# Side-chain replacements in a minibinder against a Companilactobacillus bacteriocin immunity protein

The target was a bacteriocin immunity protein from Companilactobacillus, with the sequence: MTDKKDELLQALKNLSVALNKYHGGSATAQYVSETLIELQKSEETAFIGTYLYFLPKAANLRRDEGIKLNETENTLWHKMASYKEVGYKLFPSIGL

The starting design was a minibinder of 82 residues: SSLLEQTRRKKRFIKSLKKKVPDNKEAQKLYEMAKAFFDTKIEYLERKPIKESDPEYEKLKKLINKVFKYYKSKLEKIIAAQ

Here is the predicted structure of the unmutated complex.
């Protein structure tokens, strides 16, 4: 059971929904949605690399598009990004 | 050597493998993903020194080694196929 992995996926899904509601059609919203799909399919090791690669790239897309996150989007973005530090807790089987 | 030093050496090794296939787009993406992981763990270890006696040490070391072996294997296969 990977509670932290499931939490991250839910956080990314919530962010994707909000970005598509308030900034639908943006490259940022598209990249977040595509990354959610990729992570849902990813094997354990590829998951970690994909997520950590995604974070700065998504932030750069957001900046390049001039997207100003509203309060809801900002909360969801920070929640999603908070999993950067959980590392091995995303995959308890690695630590066992 | 410290876990931080071990992690830095692994990052350098992955970079050296990528350099053997400088024009390969698949290798470039694999390298960027590995770099993102190692840079994240290096930054974490610089902020929070983890000693060998810390229960977190072995779990983090196992994670770092597993990710290293994954990207090493992927890059070595590309190198062998060129």
């Amino acid at each position: 059971m990977t509670d932290k992995k499931d939490e991250l996926l839910q956080a990314l899904k919530n962010l994707s929904v909000a970005l598509n509601k308030y900034h639908g059609g943006s490259a940022t919203a598209q990249y977040v949605s595509e990354t959610l799909i990729e992570l849902q399919k990813s094997e354990e090791t590829a998951f970690i690399g994909t997520y950590l690669y995604f974070l700065p790239k998504a932030a750069n897309l957001r900046r390049d598009e001039g997207i100003k996150l509203n309060e809801t989007e900002n909360t969801l973005w920070h929640k999603m990004a908070s999993y950067k530090e959980v590392g091995y807790k995303l995959f308890p089987s690695i630590g066992l | 050597s410290s876990l931080l030093e071990q992690t830095r050496r692994k990052k350098r090794f992955i970079k050296s493998l990528k350099k053997k296939v400088p024009d390969n787009k698949e290798a470039q993406k694999l390298y960027e993903m590995a770099k993102a992981f190692f840079d994240t763990k290096i930054e974490y270890l610089e902020r929070k020194p983890i000693k060998e006696s810390d229960p977190e040490y072995e779990k983090l070391k196992k994670l770092i080694n597993k990710v290293f072996k994954y990207y090493k294997s992927k890059l070595e296969k590309i190198i062998a196929a060129q």

The site centred on a helical stretch of the target running from Thr45 to Tyr53. In the starting model, the binder's second helix laid Glu32, Met33, Ala36, Phe37 and Thr40 across target Ile48, Gly49, Thr50, Leu52 and Tyr53, while its third helix covered target Thr45 and Ala46 with Val67 and Tyr70. The binder also reached residues near the target's C-terminus, including Glu85, Tyr88 and Ile94.

All structures and effects reported here are a model's predictions, plausible but untested by experiment. Each mutant was made from, and compared with, the best design at that point, termed the incumbent.

(1) The replacement N24D altered a binder loop, where Asn24 had no lasting contact with the target. Predicted binding was essentially unchanged, and the starting design remained the incumbent. Asp24 likewise stayed clear of the target, so the added negative charge probably lay too far from the interface to matter.

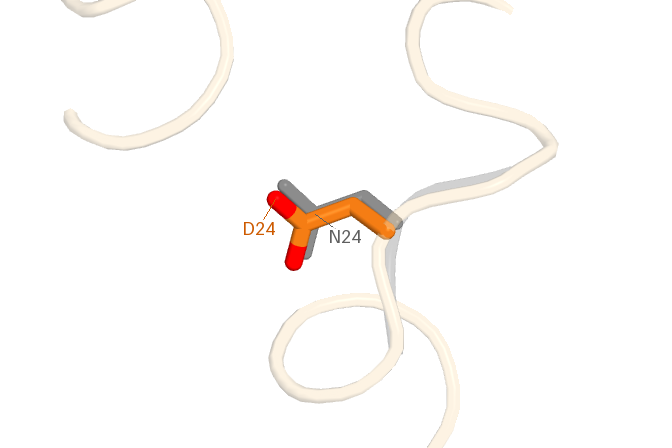
The N24D replacement, with the old side chain in gray and the new one in orange; target residues, blue in other close-ups, are too distant to be drawn. In every panel, a dashed line is a polar contact in that particular model; the discussion ignores those that don't recur across predictions.

(2) In V67T, a hydroxyl took the place of one methyl group of Val67, a third-helix residue that rested against target Thr45. The replacement was expected neither to help nor to hurt, and was not kept. Thr67 made no persistent contact, and the binder shifted on the target. Binder Lys29 gained a salt bridge to target Glu38, while binder Arg47, Leu63 and Lys66 parted from target Glu85, Tyr88 and Ile94, respectively. These changes may have roughly cancelled.

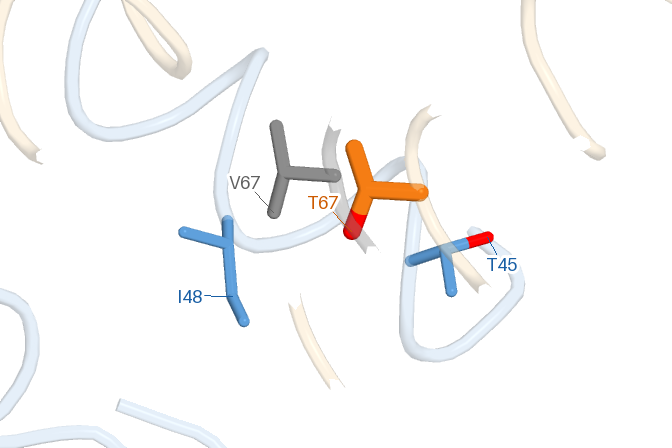
V67T beside target Thr45 and Ile48.

(3) Binder Met33, in the second helix, lay over target Gly49, Thr50 and Tyr53, and M33E exchanged it for a charged residue of similar length. Predicted binding was weaker, so methionine stayed. The mutant could not be placed reliably on the target, leaving its contacts unknown. A plausible cause was the cost of stripping water from a carboxylate on this uncharged patch, perhaps compounded by repulsion from nearby target Glu38.

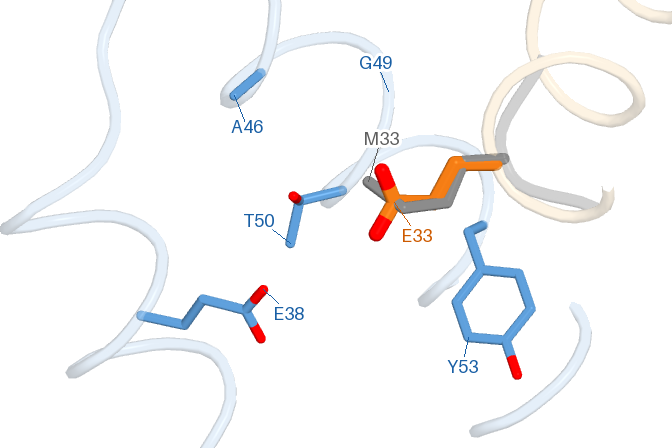
M33E with target Glu38, Gly49, Thr50 and Tyr53.

(4) The R47K mutant retained a positive charge where binder Arg47, on the second helix, formed a salt bridge with target Glu85. It was predicted to bind about as well as the incumbent, which stood. Lys47 found no stable partner on the target, suggesting that the bridge had contributed little, as is common for ion pairs exposed to water.

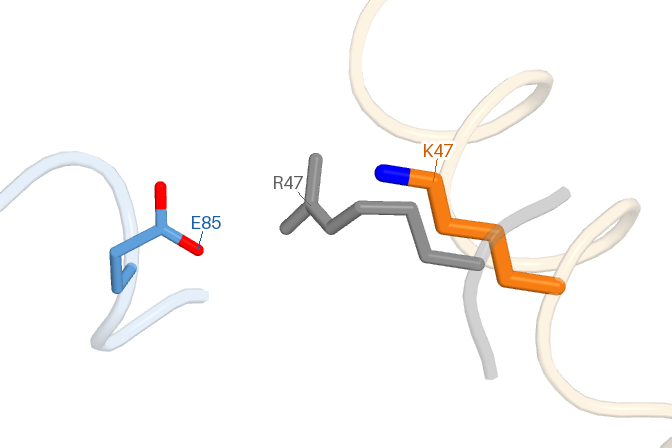
R47K and target Glu85.

(5) V67H put an imidazole ring in place of the binder valine that touched target Thr45. No appreciable change in binding was predicted, and the mutant was set aside. His67 reached both Thr45 and Ile48 of the target, and the bridge from binder Lys29 to target Glu38 appeared again. Binder Arg47 and Lys66 lost their respective contacts with target Glu85 and Ile94, which possibly offset those gains.

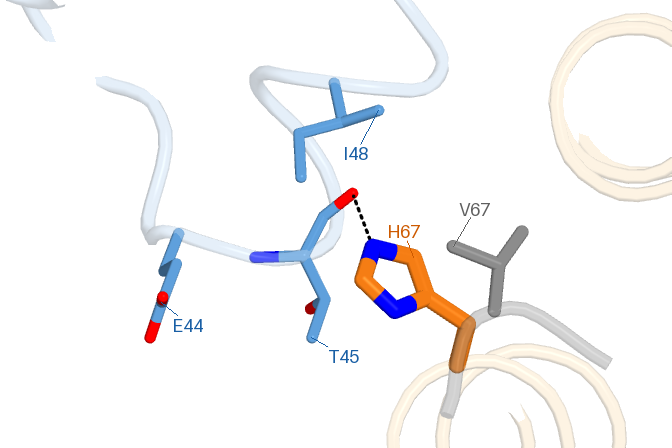
V67H near target Glu44, Thr45 and Ile48.

(6) Binder Glu32, on the second helix, leaned against target Tyr53, and E32N made this side chain shorter and neutral. The replacement was predicted to strengthen binding, and the mutant became the incumbent. Asn32 kept the contact with Tyr53, while binder Lys29 paired with target Glu38. Because that bridge had brought no net gain in mutants 2 and 5, it may not have been the whole explanation. A neutral amide probably suited the tyrosine ring better than a carboxylate did.

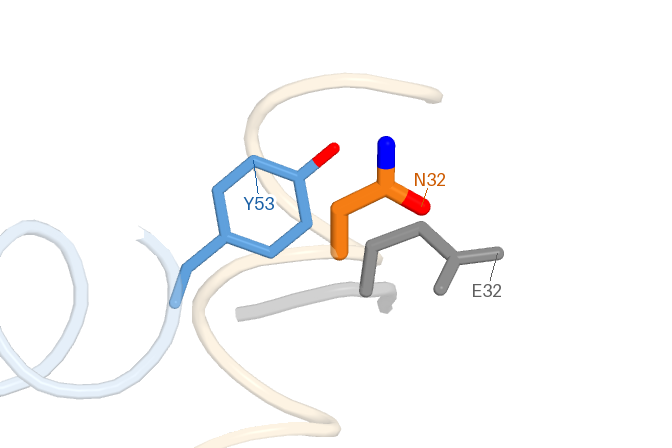
E32N next to target Tyr53.

(7) A36S added a hydroxyl to binder Ala36, whose methyl group projected from the second helix against target Leu52 and Tyr53. This was expected to hurt binding, and alanine was retained. Ser36 touched the same residues, so the contacts alone did not account for the loss. The hydroxyl may have been poorly satisfied in these hydrophobic surroundings, and serine also favors a helix less than alanine does.

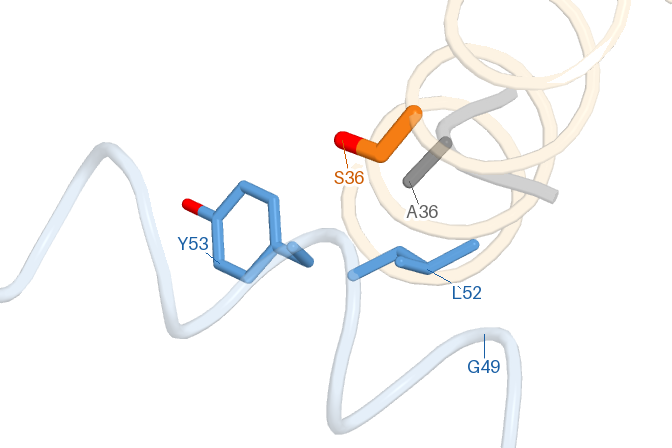
A36S with target Gly49, Leu52 and Tyr53.

(8) With N32V, the binder asparagine adjoining target Tyr53 gave way to a nonpolar residue branched at its β-carbon. Predicted binding was far weaker, and Asn32 was kept. The model gave no trustworthy arrangement of the complex from which to read a cause. Since glutamate and asparagine had both been accommodated, the position may have needed a polar side chain, or one without branching next to the helical backbone.

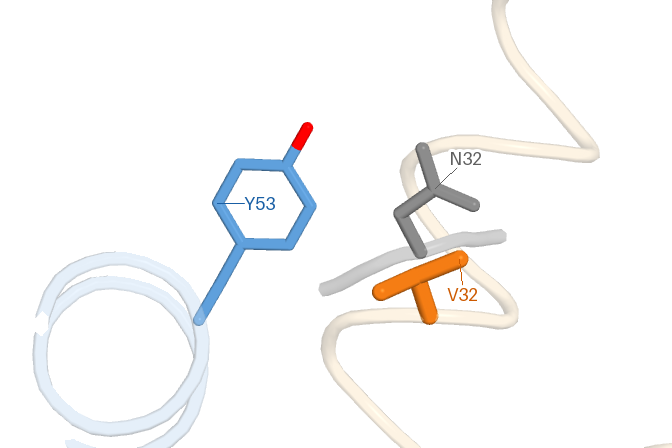
N32V alongside target Tyr53.

(9) The V67Q mutant carried a longer, flexible amide where binder Val67 had been in contact with target Thr45. It was predicted to bind more strongly and became the incumbent, now bearing E32N and V67Q. Gln67 formed a hydrogen bond to the backbone of Thr45, and two turns along the same helix binder Lys74 gained a salt bridge to Glu43 in a target loop. Glutamine's reach apparently allowed a polar contact that valine could not make, and the hydrogen bond and bridge may together have secured this part of the helix.

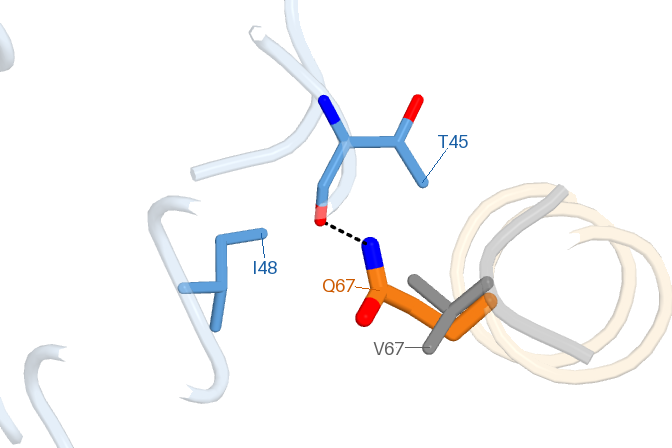
V67Q with target Thr45 and Ile48.

(10) A36Y introduced a large aromatic ring where the binder's alanine sat against target Leu52 and Tyr53. The replacement was predicted to weaken binding severely and was discarded. No dependable bound structure emerged. The likeliest inference was that the helices approached too closely here to admit a ring, and the earlier result with serine suggested that the space suited a side chain both small and nonpolar.

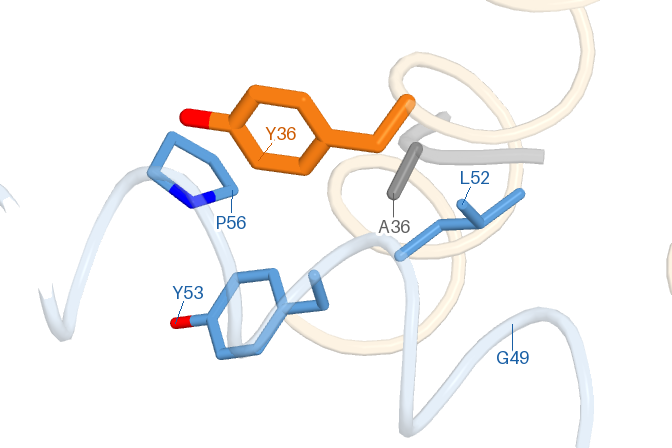
A36Y among target Gly49, Leu52, Tyr53 and Pro56.

(11) On the third helix, binder Lys59 lay along target Tyr88, and K59Y replaced it with a tyrosine. Predicted binding was weaker, and the incumbent stood. Tyr59 kept the contact with Tyr88 and extended to target Phe91 and Pro92. These contacts offered no explanation for the decline, but they showed that a wider footprint need not make a better design.

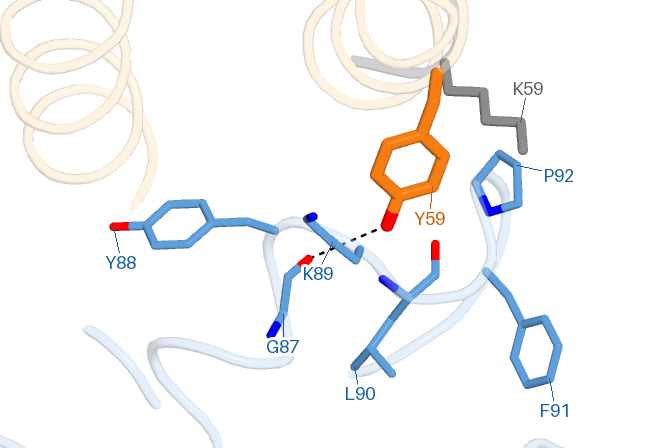
K59Y and the target segment from Gly87 to Pro92.

(12) L60F enlarged the neighbouring binder residue, Leu60, which also touched target Tyr88. Binding was expected to stay much the same, and leucine remained. Phe60 had no sustained contact with the target. That the contact could be lost at so little cost suggested that packing against Tyr88 from this position was dispensable.

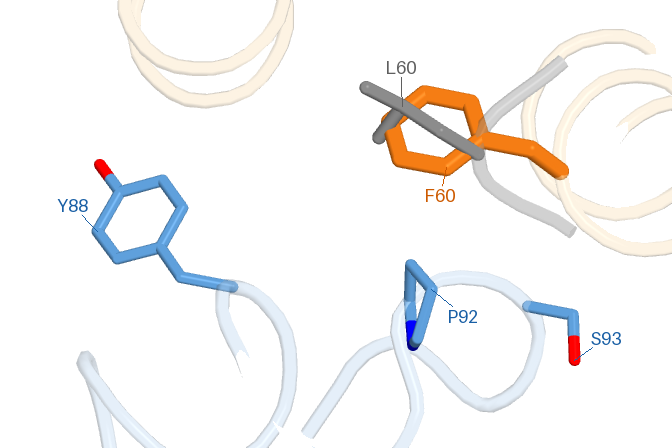
L60F near target Tyr88, Pro92 and Ser93.

(13) In the incumbent, binder Met33 covered target Gly49 and Thr50, and M33L substituted a branched hydrophobic residue of similar size. Predicted binding was comparable, and the replacement was not carried forward. Leu33 stayed on Gly49 and traded Thr50 for target Tyr53. Unlike glutamate, leucine preserved a nonpolar cover over the patch, which was probably enough to match methionine.

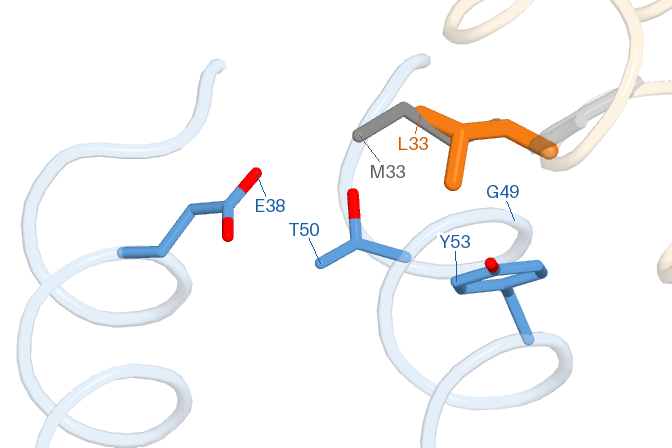
M33L beside target Glu38, Gly49, Thr50 and Tyr53.

(14) Q67S shortened the binder side chain that hydrogen-bonded to the backbone of target Thr45. The predicted effect on binding was about neutral, and Gln67 was retained. Ser67 only grazed Thr45, and the binder settled into a different position, in which its Tyr70 left target Ala46 and its Lys74 left target Glu43. In exchange, binder Arg47 formed a salt bridge with target Glu85, and binder Leu63 met target Gly87 and Ile94. These new contacts may have compensated for the missing hydrogen bond.

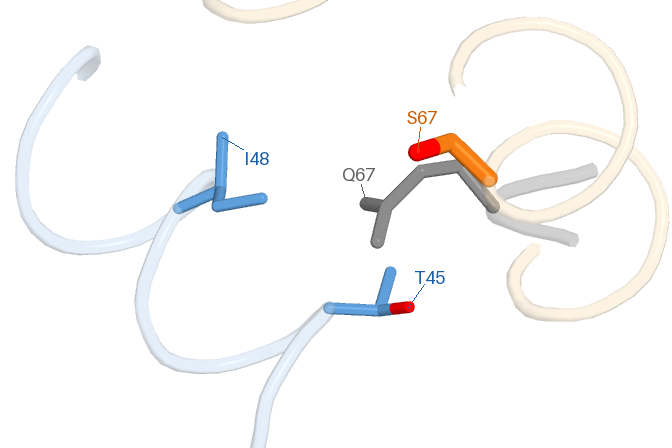
Q67S next to target Thr45 and Ile48.

(15) The Q67T mutant placed threonine at the same position, again removing the glutamine bonded to the backbone of target Thr45. This was expected to hurt binding greatly, and the incumbent was unchanged. Thr67 rested on Thr45 without the hydrogen bond, and the bridge from binder Lys74 to target Glu43 disappeared. In contrast to serine, threonine brought no new contacts elsewhere, which may explain the difference between them. Its neutral result in mutant 2 had come in another background and against valine, which had no such bond to lose.

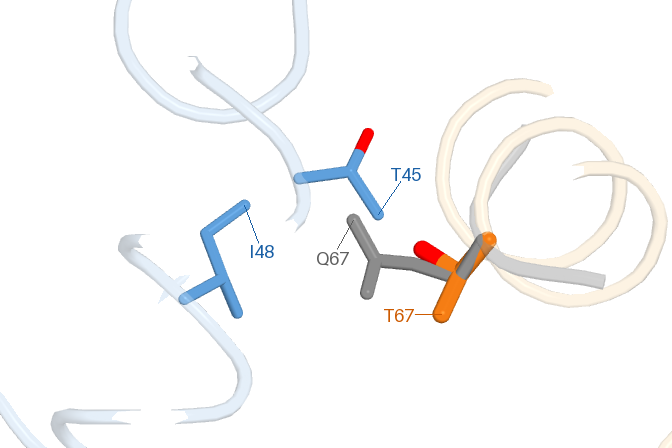
Q67T shown with target Thr45 and Ile48.

(16) M33Y set a phenolic ring in place of the binder methionine lying on target Gly49 and Thr50. Predicted binding was stronger, and M33Y joined E32N and V67Q in the incumbent. Tyr33 spread over target Glu38, Gly49, Thr50 and Tyr53 and also hydrogen-bonded to Glu38. The absence of a side chain on Gly49 probably left room for a flat ring. Tyrosine thus seemed to supply the cover given by methionine or leucine while offering Glu38 a hydrogen-bond donor, where glutamate had presented a like charge.

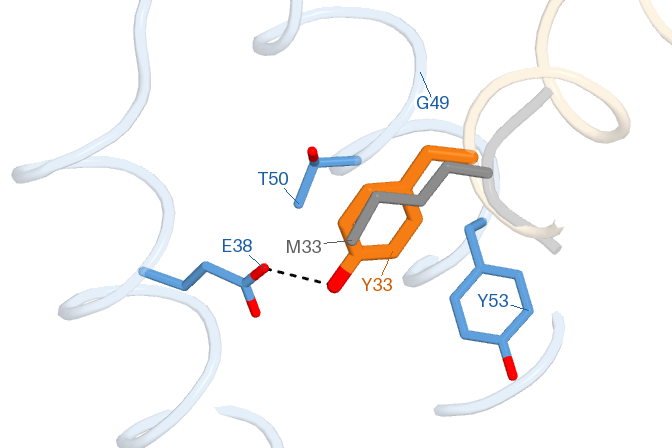
M33Y together with target Glu38, Gly49, Thr50 and Tyr53.

(17) Binder Tyr70, on the third helix, lay across target Glu43, Thr45 and Ala46, and Y70R exchanged its ring for a flexible, positively charged chain. The replacement was predicted to weaken binding sharply and was rejected. Arg70 still touched Thr45 and Ala46 and added a hydrogen bond to Thr45, but it did not engage Glu43 despite their opposite charges. Binder Tyr33 also ceased to pack against target Glu38. The broad, rigid ring presumably seated the binder in a way that the extra hydrogen bond could not.

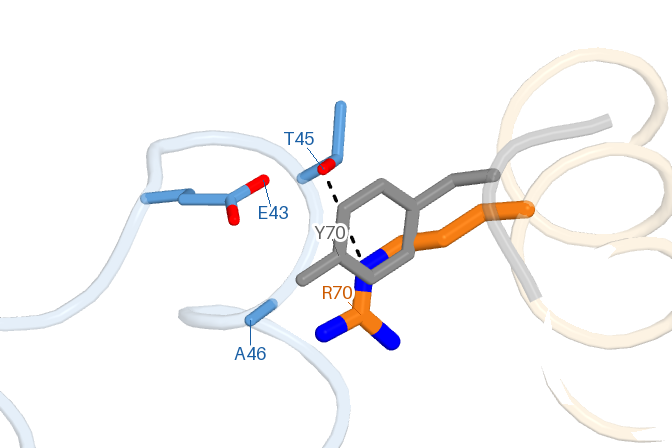
Y70R with target Glu43, Thr45 and Ala46.

(18) L63K introduced a charge on the third helix, where binder Leu63 now touched the target's terminal Leu96. Predicted binding was little altered, so leucine was kept. Lys63 instead formed a hydrogen bond to the backbone of target Pro92. One modest contact had apparently been exchanged for another, near a target tail that may adapt to different partners.

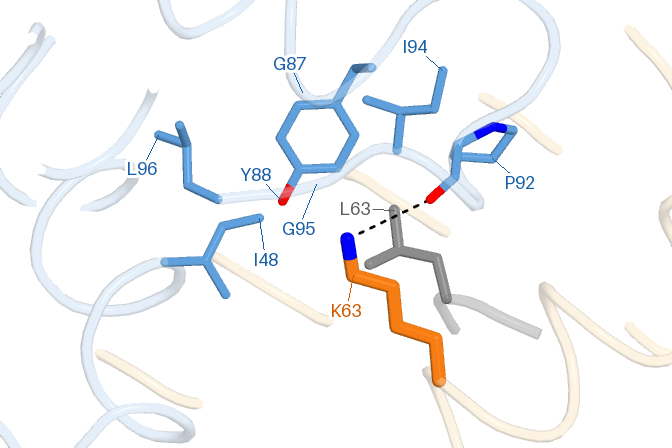
L63K amid target Ile48, Tyr88, Pro92, Ile94 and Leu96.

(19) Binder Lys66, also on the third helix, only brushed target Thr45 and Gly95, and K66V made it short and nonpolar. The mutant was expected to bind much like the incumbent and was not adopted. Val66 had just a glancing contact with Thr45, while binder Lys41 gained a hydrogen bond to the backbone of target Gly87 without evident benefit. Position 66 was probably too peripheral for this change to matter.

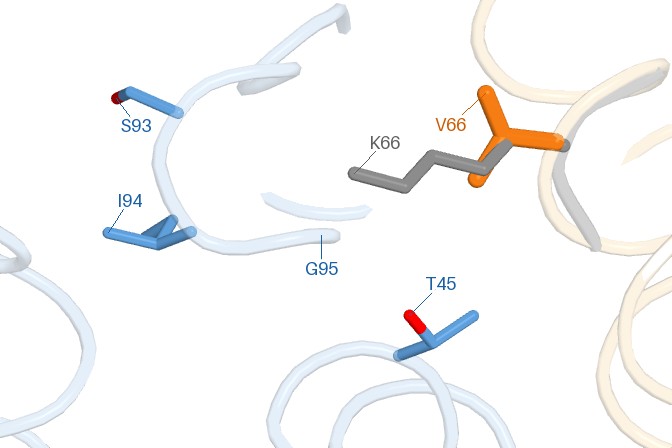
K66V near target Thr45, Ser93, Ile94 and Gly95.

The best design overall was mutant 16, which combined E32N, M33Y and V67Q. Its predicted binding was far stronger than that of the starting design, and its interface was modelled with confidence. Its sequence was: SSLLEQTRRKKRFIKSLKKKVPDNKEAQKLYNYAKAFFDTKIEYLERKPIKESDPEYEKLKKLINKQFKYYKSKLEKIIAAQ

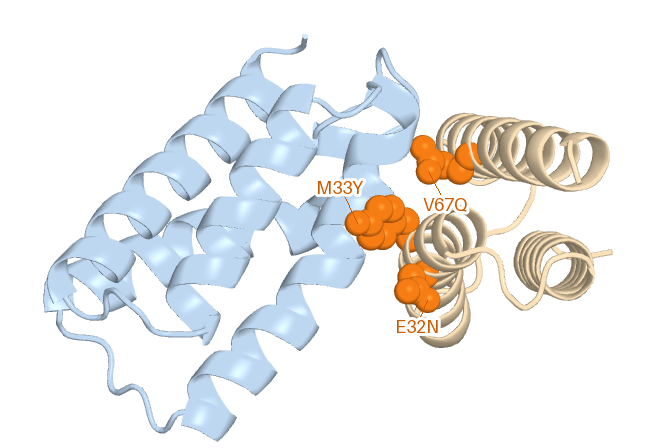
The whole final complex, with the target in pale blue, the binder in pale orange and the side chains that differ from the start (Asn32, Tyr33 and Gln67) as orange spheres.

Taken together, the predictions favored a binder that held the target between Glu38 and Tyr53 with two helices. On the binder's second helix, they favored a short, neutral amide at position 32 beside target Tyr53, and alanine at position 36 against target Leu52 and Tyr53. Position 33 called for a largely hydrophobic side chain over target Gly49, preferably a tyrosine able to hydrogen-bond to target Glu38. Binder Phe37 and Thr40 completed this face against target Ile48 and Leu52, and binder Lys29 and Lys74 formed flanking salt bridges with target Glu38 and Glu43, although none of these four positions was varied. On the third helix, the predictions favored glutamine at position 67, reaching the backbone of target Thr45, and tyrosine at position 70 across target Glu43, Thr45 and Ala46. Serine matched glutamine at 67, but with the binder repositioned.

The models disfavored valine at binder position 32, a negative charge at 33, a hydroxyl or a bulky ring at 36, tyrosine at 59, threonine in place of glutamine at 67, and arginine at 70. The replacements tried at positions 24, 47, 60, 63 and 66 made little predicted difference. On this evidence, fitting side chains closely to the surface around target Thr45, Gly49 and Tyr53 was expected to help binding more than adding contacts near the target's C-terminus.